# Fitting a nanobody to a bacterial toxin

The target is a toxin from Pseudomonadota, or possibly one domain of it: MSYKLTRKAEDDIIDIYLQGHTLFGENQAERYHRGMEEAFRFLSDEPRAARERTEINPPVRVHPYGSHIIIYMIDPADDILILRVRHSREDWHNSPL

The starting nanobody is: QLQLVESGGGLVQPGGSLRLSCEASGFTVSTNHMGWYRQAPGKQRELVAFIRTSGGTGYADSVKGRFTISRDNAKNTVYLQMNSLRPEDTAIYYCAKLFARRVGAPLKLGFYWGKGTPVTVSS

Co-folded model of the target and the binder:
């Protein structure tokens, strides 16, 4: 299992947990968090599961999870770097990072 | 080493007010998600309030309108202003720093806890 998080991705993940905890309680927030980690592991095993979006600057790969999208890239060492986890309704296409 | 030191707890009458402080060392509060939790005797620890790195705040329903979380970046301190206190607010109050564990490892949400400050609300 080989993925890294940027600091912004770490902050996104904590934000999502806190929002989930407030809206749905601890158990649901923990379940959503575990599922997100499973998605990260899937991407580390299948880095090219999502196509590179060259229409976005800089080019990134995006993978849906729940109400969010995982924005990542493949780094030079062939590991994945999780750049952001944004809500799917945000204007992430114009400001992905 | 990370350290969170809570203070400001004590005995107060119903309807009274208290301000809790959480002084952090080893990290910067303004660039981290911070929260207050509480644990009443015989109950599980519960979220009371949080402040995001952006400054955005959130509260448990039981304290909305009565409690306010804030921070002072110059003092590296997070506060919980507690107004209109009720006997059911009696608990040990804990400050927490939230973090996602380890880059490149299985993701796990973690907490660094302070030692807590007791608050008793009774006539």
């Amino acid at each position: 299992m080989s993925y890294k998080l940027t600091r912004k991705a770490e902050d996104d993940i904590i934000d999502i947990y806190l929002q989930g905890h407030t809206l749905f309680g601890e158990n649901q927030a923990e379940r959503y968090h575990r599922g997100m980690e499973e998605a990260f592991r899937f991407l580390s095993d299948e880095p090219r599961a999502a196509r590179e979006r060259t229409e976005i600057n800089p080019p990134v790969r995006v993978h849906p999870y729940g109400s969010h999208i995982i924005i990542y890239m493949i780094d030079p060492a062939d590991d994945i770097l999780i750049l952001r986890v944004r809500h799917s309704r945000e204007d992430w296409h114009n400001s992905p990072l | 080493q990370l350290q969170l030191v809570e203070s400001g707890g004590g005995l107060v009458q119903p309807g009274g007010s208290l301000r809790l402080s959480c002084e952090a060392s080893g990290f910067t509060v303004s660039t981290n998600h911070m929260g207050w939790y509480r644990q009443a005797p015989g109950k599980q620890r519960e979220l009371v309030a949080f402040i995001r790195t952006s400054g955005g705040t959130g509260y448990a329903d039981s304290v909305k309108g009565r409690f306010t979380i804030s921070r002072d970046n110059a003092k590296n301190t997070v506060y919980l202003q507690m107004n209109s206190l009720r006997p059911e607010d009696t608990a040990i109050y804990y400050c927490a720093k939230l973090f996602a564990r380890r880059v490149g490892a299985p993701l796990k949400l973690g907490f660094y806890w302070g030692k807590g400050t007791p608050v008793t609300v009774s006539s």

The site is mostly helical. It mixes the toxin's hydrophobic Ile13, Ile14, Tyr17 and Leu18 with its acidic Glu10, Asp11 and Asp15, and the nanobody meets it with all three CDR loops and some framework. Numbering is sequential along each chain and follows no antibody scheme. Residues belong to the nanobody unless assigned to the toxin.

All structures and outcomes here come from computation, and none has been measured in the laboratory. Each step makes one mutation in the baseline, the best design so far, and is judged against it.

## CDR3 along the toxin's surface

Leu109 rests against toxin Tyr17. What does Leu109Trp do?

It brings a predicted loss, so leucine stays. The model cannot place the variant with confidence, and crowding by the larger ring is only a guess.

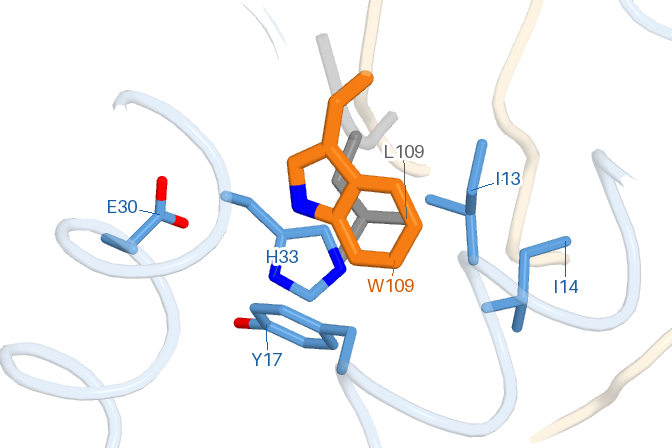
Leu109Trp, with the old side chain gray, the new one orange, and toxin residues including Ile13, Ile14 and Tyr17 blue. The close-ups each come from a single predicted structure, whose polar contacts are dashed; some don't hold up in repeat predictions, and the text doesn't count them.

Phe111 only grazes toxin Tyr17. How does Phe111Met fare?

The prediction is essentially unchanged, and the baseline stands. Methionine finds no lasting contact, which suggests that this position contributes little.

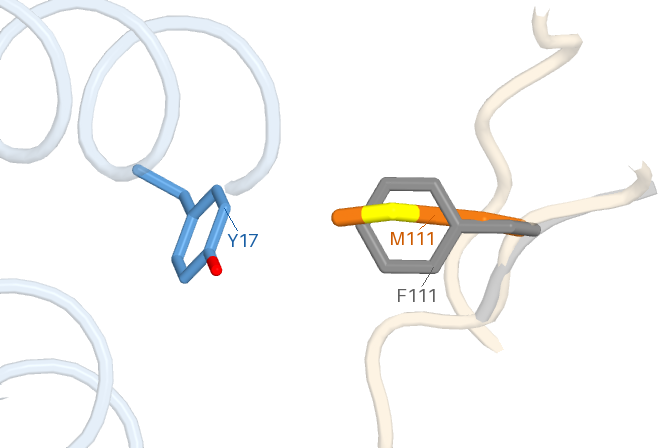
Phe111Met beside toxin Tyr17.

Ala100 touches toxin Glu10 and hydrogen-bonds to it through the backbone. What follows from Ala100Met?

A predicted gain makes this the new baseline. Methionine lies against toxin Glu10, Ile13, Ile14 and His33, while Phe50 picks up toxin Thr22. The long, flexible side chain probably covers hydrophobic surface beyond alanine's reach, outweighing the loss of the backbone bond.

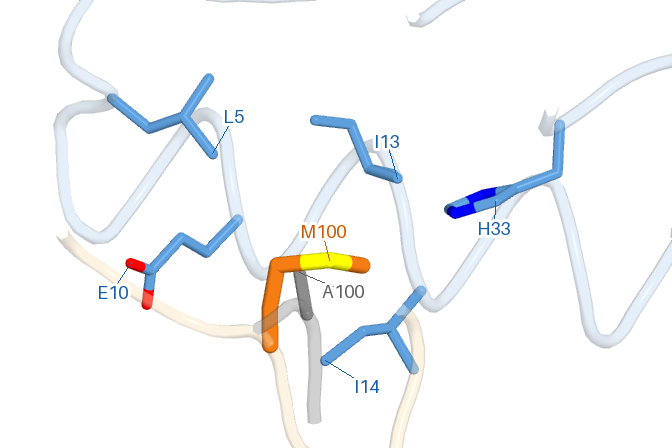
Ala100Met among toxin Glu10, Ile13, Ile14 and His33.

Pro106 makes faint contact with toxin Tyr3. Does Pro106Val matter?

It yields a predicted gain and is carried forward. Valine merely brushes toxin Glu37, and neighbouring Leu107 trades toxin Phe40 for toxin Tyr3. These contacts hardly explain the result, though removing proline's backbone constraint may help the loop settle.

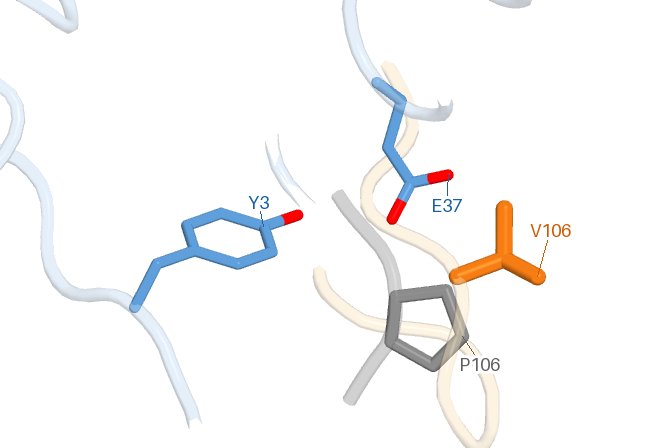
Pro106Val with toxin Tyr3 and Glu37.

## Around toxin Leu18 and Tyr3

In CDR2, Phe50 lies across toxin Leu18, Gln19 and Thr22. What is the effect of Phe50Tyr?

The two come out about level, and phenylalanine remains. Tyrosine keeps toxin Leu18 and Thr22, though not Gln19. The shared ring seems to do the work, with no net benefit from the hydroxyl.

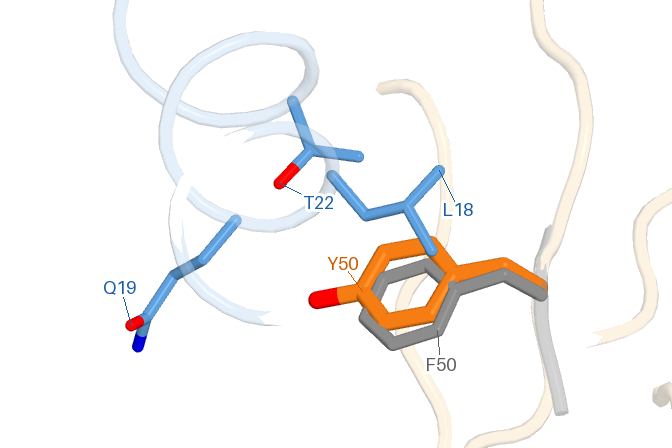
Phe50Tyr facing toxin Leu18, Gln19 and Thr22.

And Phe50Ile, which offers those same toxin residues a branched aliphatic side chain?

The predicted loss is large, and the mutation is dropped. Isoleucine reaches only toxin Leu18. Although Leu109 gains toxin Ile14, the nanobody's His33 leaves toxin Leu18, and Leu47 leaves toxin His21 and Thr22. The shorter side chain apparently fails to span the patch, loosening its neighbours too.

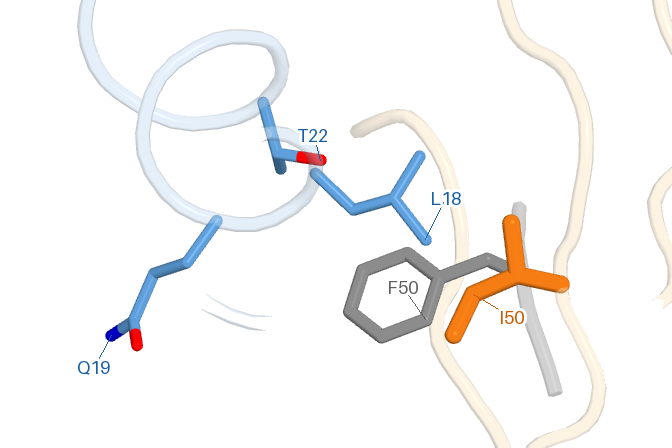
Phe50Ile with toxin Leu18, Gln19 and Thr22.

In CDR3, Arg102 skims toxin Tyr3. What comes of Arg102Trp?

No appreciable change is predicted, so arginine stays. Tryptophan settles against toxin Tyr3 and Leu107 regains toxin Phe40. Why the added packing earns nothing is unclear from the contacts.

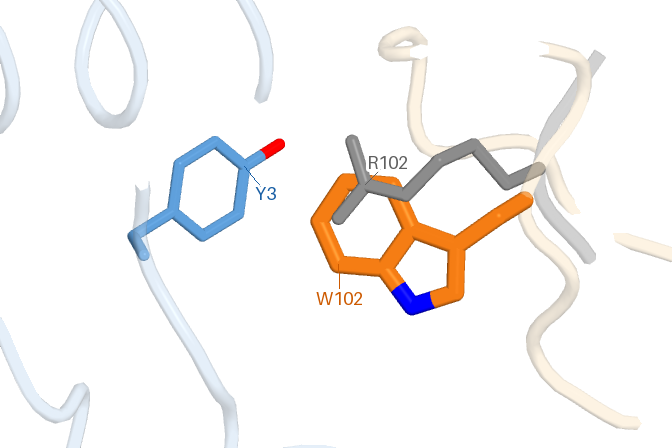
Arg102Trp next to toxin Tyr3.

Phe50Met exchanges the ring over toxin Leu18, Gln19 and Thr22 for a flexible chain. How does it compare?

It suffers a large predicted loss, leaving the baseline in place. Methionine holds only toxin Leu18, and a new hydrogen bond from the nanobody's His33 to the backbone of toxin Asp11 does not compensate. Flexibility seems a poor substitute for a broad, flat face.

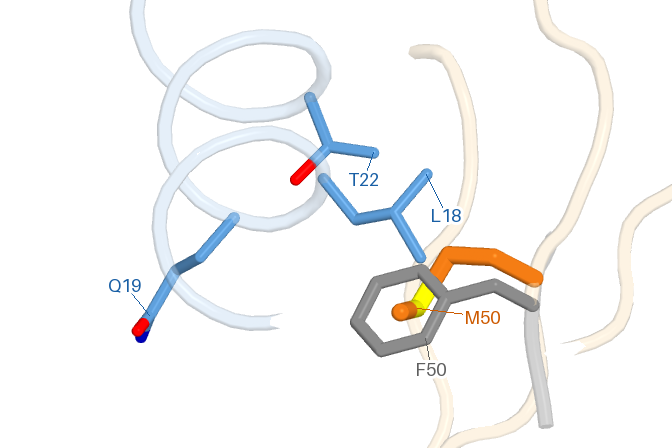
Phe50Met with toxin Leu18, Gln19 and Thr22.

What about Phe50Leu on the same patch, given that leucine branches at the same carbon as phenylalanine?

Again a large loss is predicted, and Phe50 is retained. Leucine touches only toxin Leu18, while Leu47 loses toxin Leu18 and Thr22. Every nonaromatic replacement tried falls short of toxin Thr22 and both rings reach it, so shape probably matters beyond hydrophobicity alone.

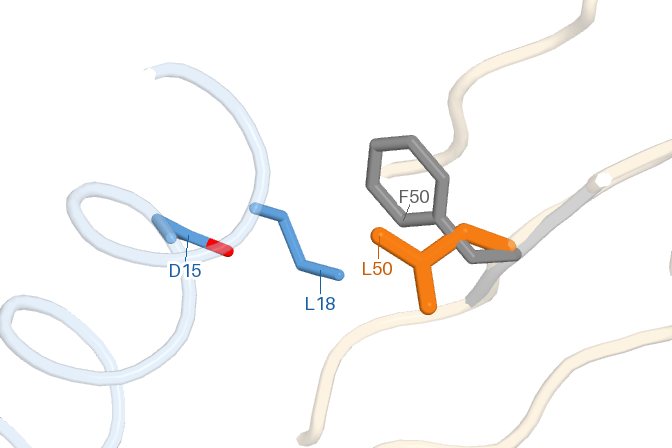
Phe50Leu near toxin Asp15 and Leu18, with the old nanobody laid onto the new pose.

## CDR3 beside toxin Glu37 and Arg41

Val106 lightly touches toxin Glu37. What happens with Val106Tyr?

The result is a near tie, and valine stays. Tyrosine leans on toxin Arg41. Arg102 gains toxin Tyr3, Leu109 gains toxin Ile14, and Leu107 shifts from toxin Tyr3 to Phe40. That such different side chains perform alike fits the idea that the earlier gain came from removing proline.

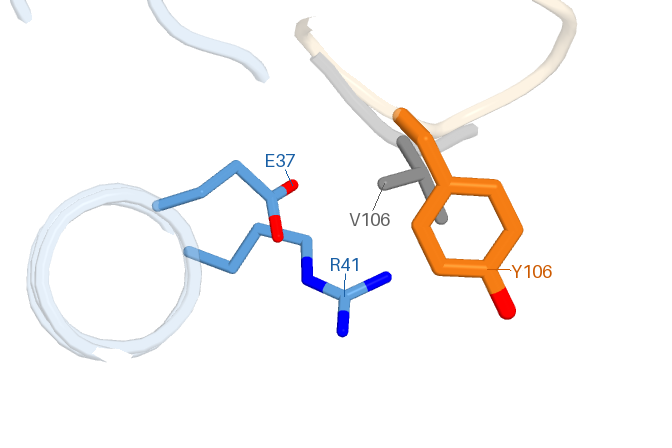
Val106Tyr with toxin Glu37 and Arg41.

The backbone of Ala105 hydrogen-bonds to toxin Arg41. Where does Ala105Gln leave the design?

It leaves the prediction about where it was and is not adopted. Glutamine only brushes toxin Glu37 and Arg41. Meanwhile Arg102, Leu107 and Leu109 gain packing on toxin Tyr3, Phe40 and Ile14 respectively, perhaps offsetting the missing bond.

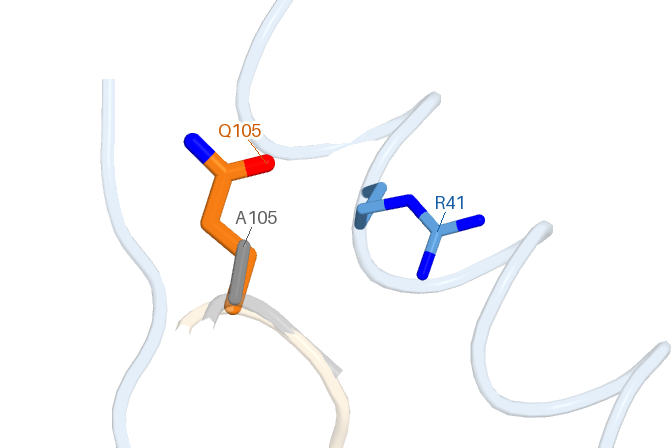
Ala105Gln near toxin Arg41.

## Facing toxin Ile14 and Leu18

Leu98 in CDR3 sits against toxin Ile14 and Leu18. How does the design respond to Leu98Lys?

A large predicted loss rules the mutation out. No reliable pose emerges, but a plausible cause is the cost of burying a charge against hydrophobic side chains.

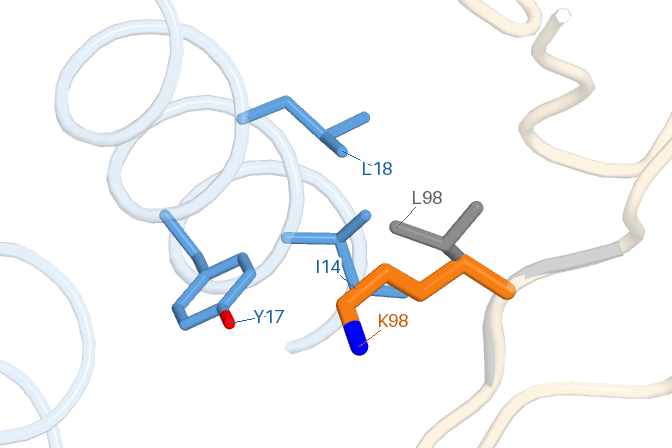
Leu98Lys with toxin Ile14, Tyr17 and Leu18.

The nanobody's His33, in CDR1, contacts toxin Asp11, Ile14, Asp15 and Leu18, and hydrogen-bonds to that Asp15. What does His33Ile bring?

It brings a predicted gain and joins the baseline. Isoleucine keeps only toxin Asp11 and Ile14. Elsewhere, Asn32 hydrogen-bonds to toxin Arg7, the Leu107 backbone bonds to toxin Glu37, and Arg102 replaces Leu107 on toxin Tyr3. A compact nonpolar residue may be cheaper to bury beside toxin Ile14, and may let the loops seat better.

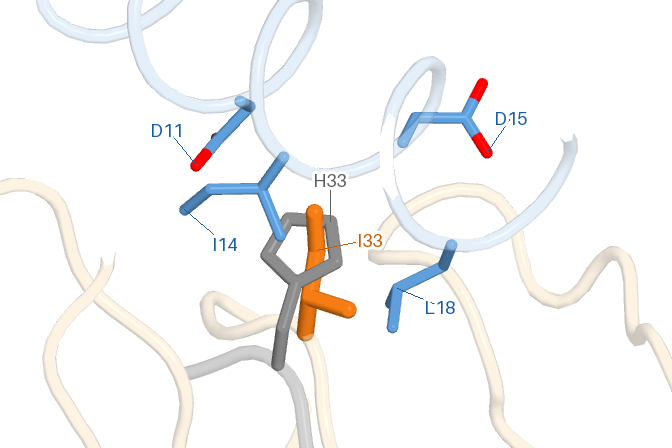
His33Ile with toxin Asp11, Ile14, Asp15 and Leu18.

## The edges of CDR3 and CDR2

Ala105 now has only glancing contact with toxin Met1, Glu37 and Arg41. What does Ala105Pro change?

Neither gain nor loss is evident, so alanine stays. Proline still grazes toxin Glu37 and Arg41. As with glutamine, the side chain seems too peripheral to matter much.

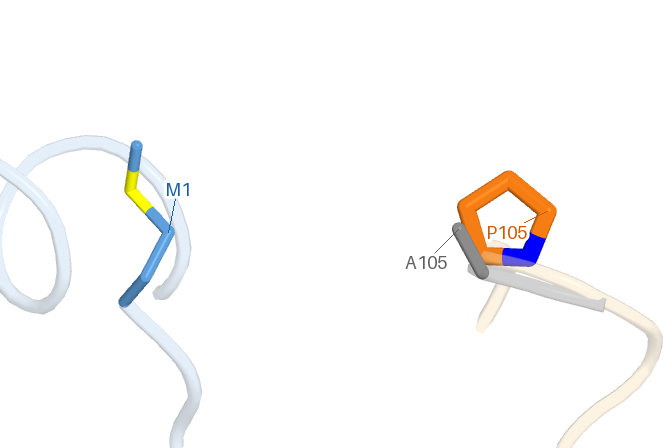
Ala105Pro with toxin Met1.

Arg52 in CDR2 packs against toxin Asp15, forms a salt bridge with it, and hydrogen-bonds to toxin Gln19. How does Arg52Ser turn out?

The step gives a predicted gain, and serine is kept. It scarcely reaches toxin Asp15, but Phe50 now packs against toxin Gln19, to which the Thr57 backbone also hydrogen-bonds. Leu107 regains toxin Tyr3, while Leu47 loses toxin Leu18. Surface salt bridges often contribute little because water competes for the charges, and removing arginine's bulk may let CDR2 fit more closely.

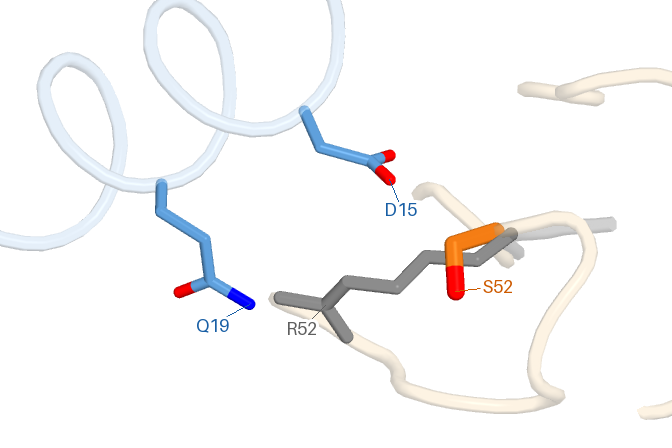
Arg52Ser with toxin Asp15 and Gln19.

Gly58, also in CDR2, just reaches toxin Thr22. What results from Gly58Leu?

A loss is predicted, and glycine remains. Leucine packs against toxin Gln19 and Thr22, but Phe50 loses both and Leu47 loses toxin His21. The new side chain appears to compete for surface that the ring covers better.

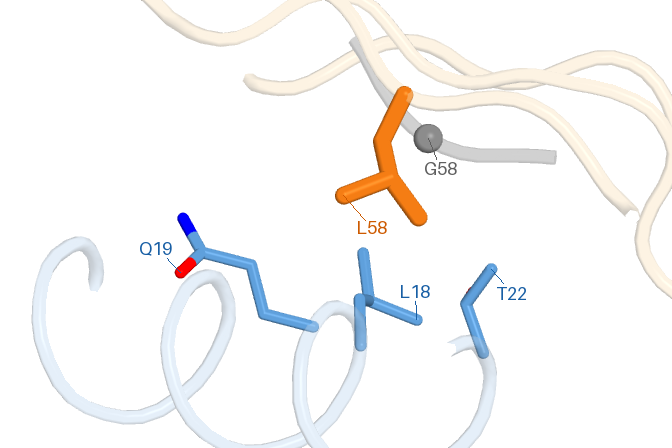
Gly58Leu with toxin Leu18, Gln19 and Thr22.

## The whole interface

The best design carries His33Ile, Arg52Ser, Ala100Met and Pro106Val. It shows a large predicted gain over the start, and its interface is modelled with confidence.

Its sequence is: QLQLVESGGGLVQPGGSLRLSCEASGFTVSTNIMGWYRQAPGKQRELVAFISTSGGTGYADSVKGRFTISRDNAKNTVYLQMNSLRPEDTAIYYCAKLFMRRVGAVLKLGFYWGKGTPVTVSS

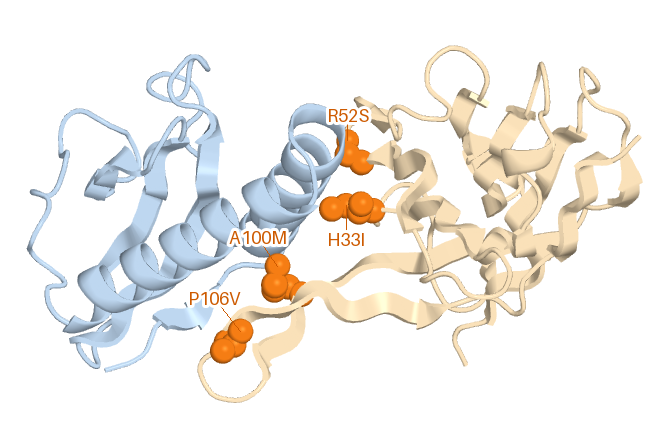
The final complex, with the toxin pale blue, the nanobody pale orange and the side chains that differ from the start as orange spheres.

The predictions favor nonpolar cover for the toxin's Ile13, Ile14, Tyr17 and Leu18, supplied by leucines at nanobody positions 98 and 109, methionine at 100 and a compact isoleucine at 33. Position 50 calls for an aromatic ring stretching from toxin Leu18 to Thr22, with small residues at 52 and 58 leaving it room. Leu107 extends the interface to toxin Tyr3, Leu5, Glu37 and Phe40, and either valine or tyrosine suits position 106 beside it. Positions 102, 105 and 111 tolerate the replacements tried without benefiting.

The predictions argue against a charge at 98, tryptophan at 109, a nonaromatic side chain at 50, bulk at 58 and proline at 106. They also favor judging a contact by its effect on the whole interface, since a salt bridge can be worth giving up and new packing can cost a neighbour its place.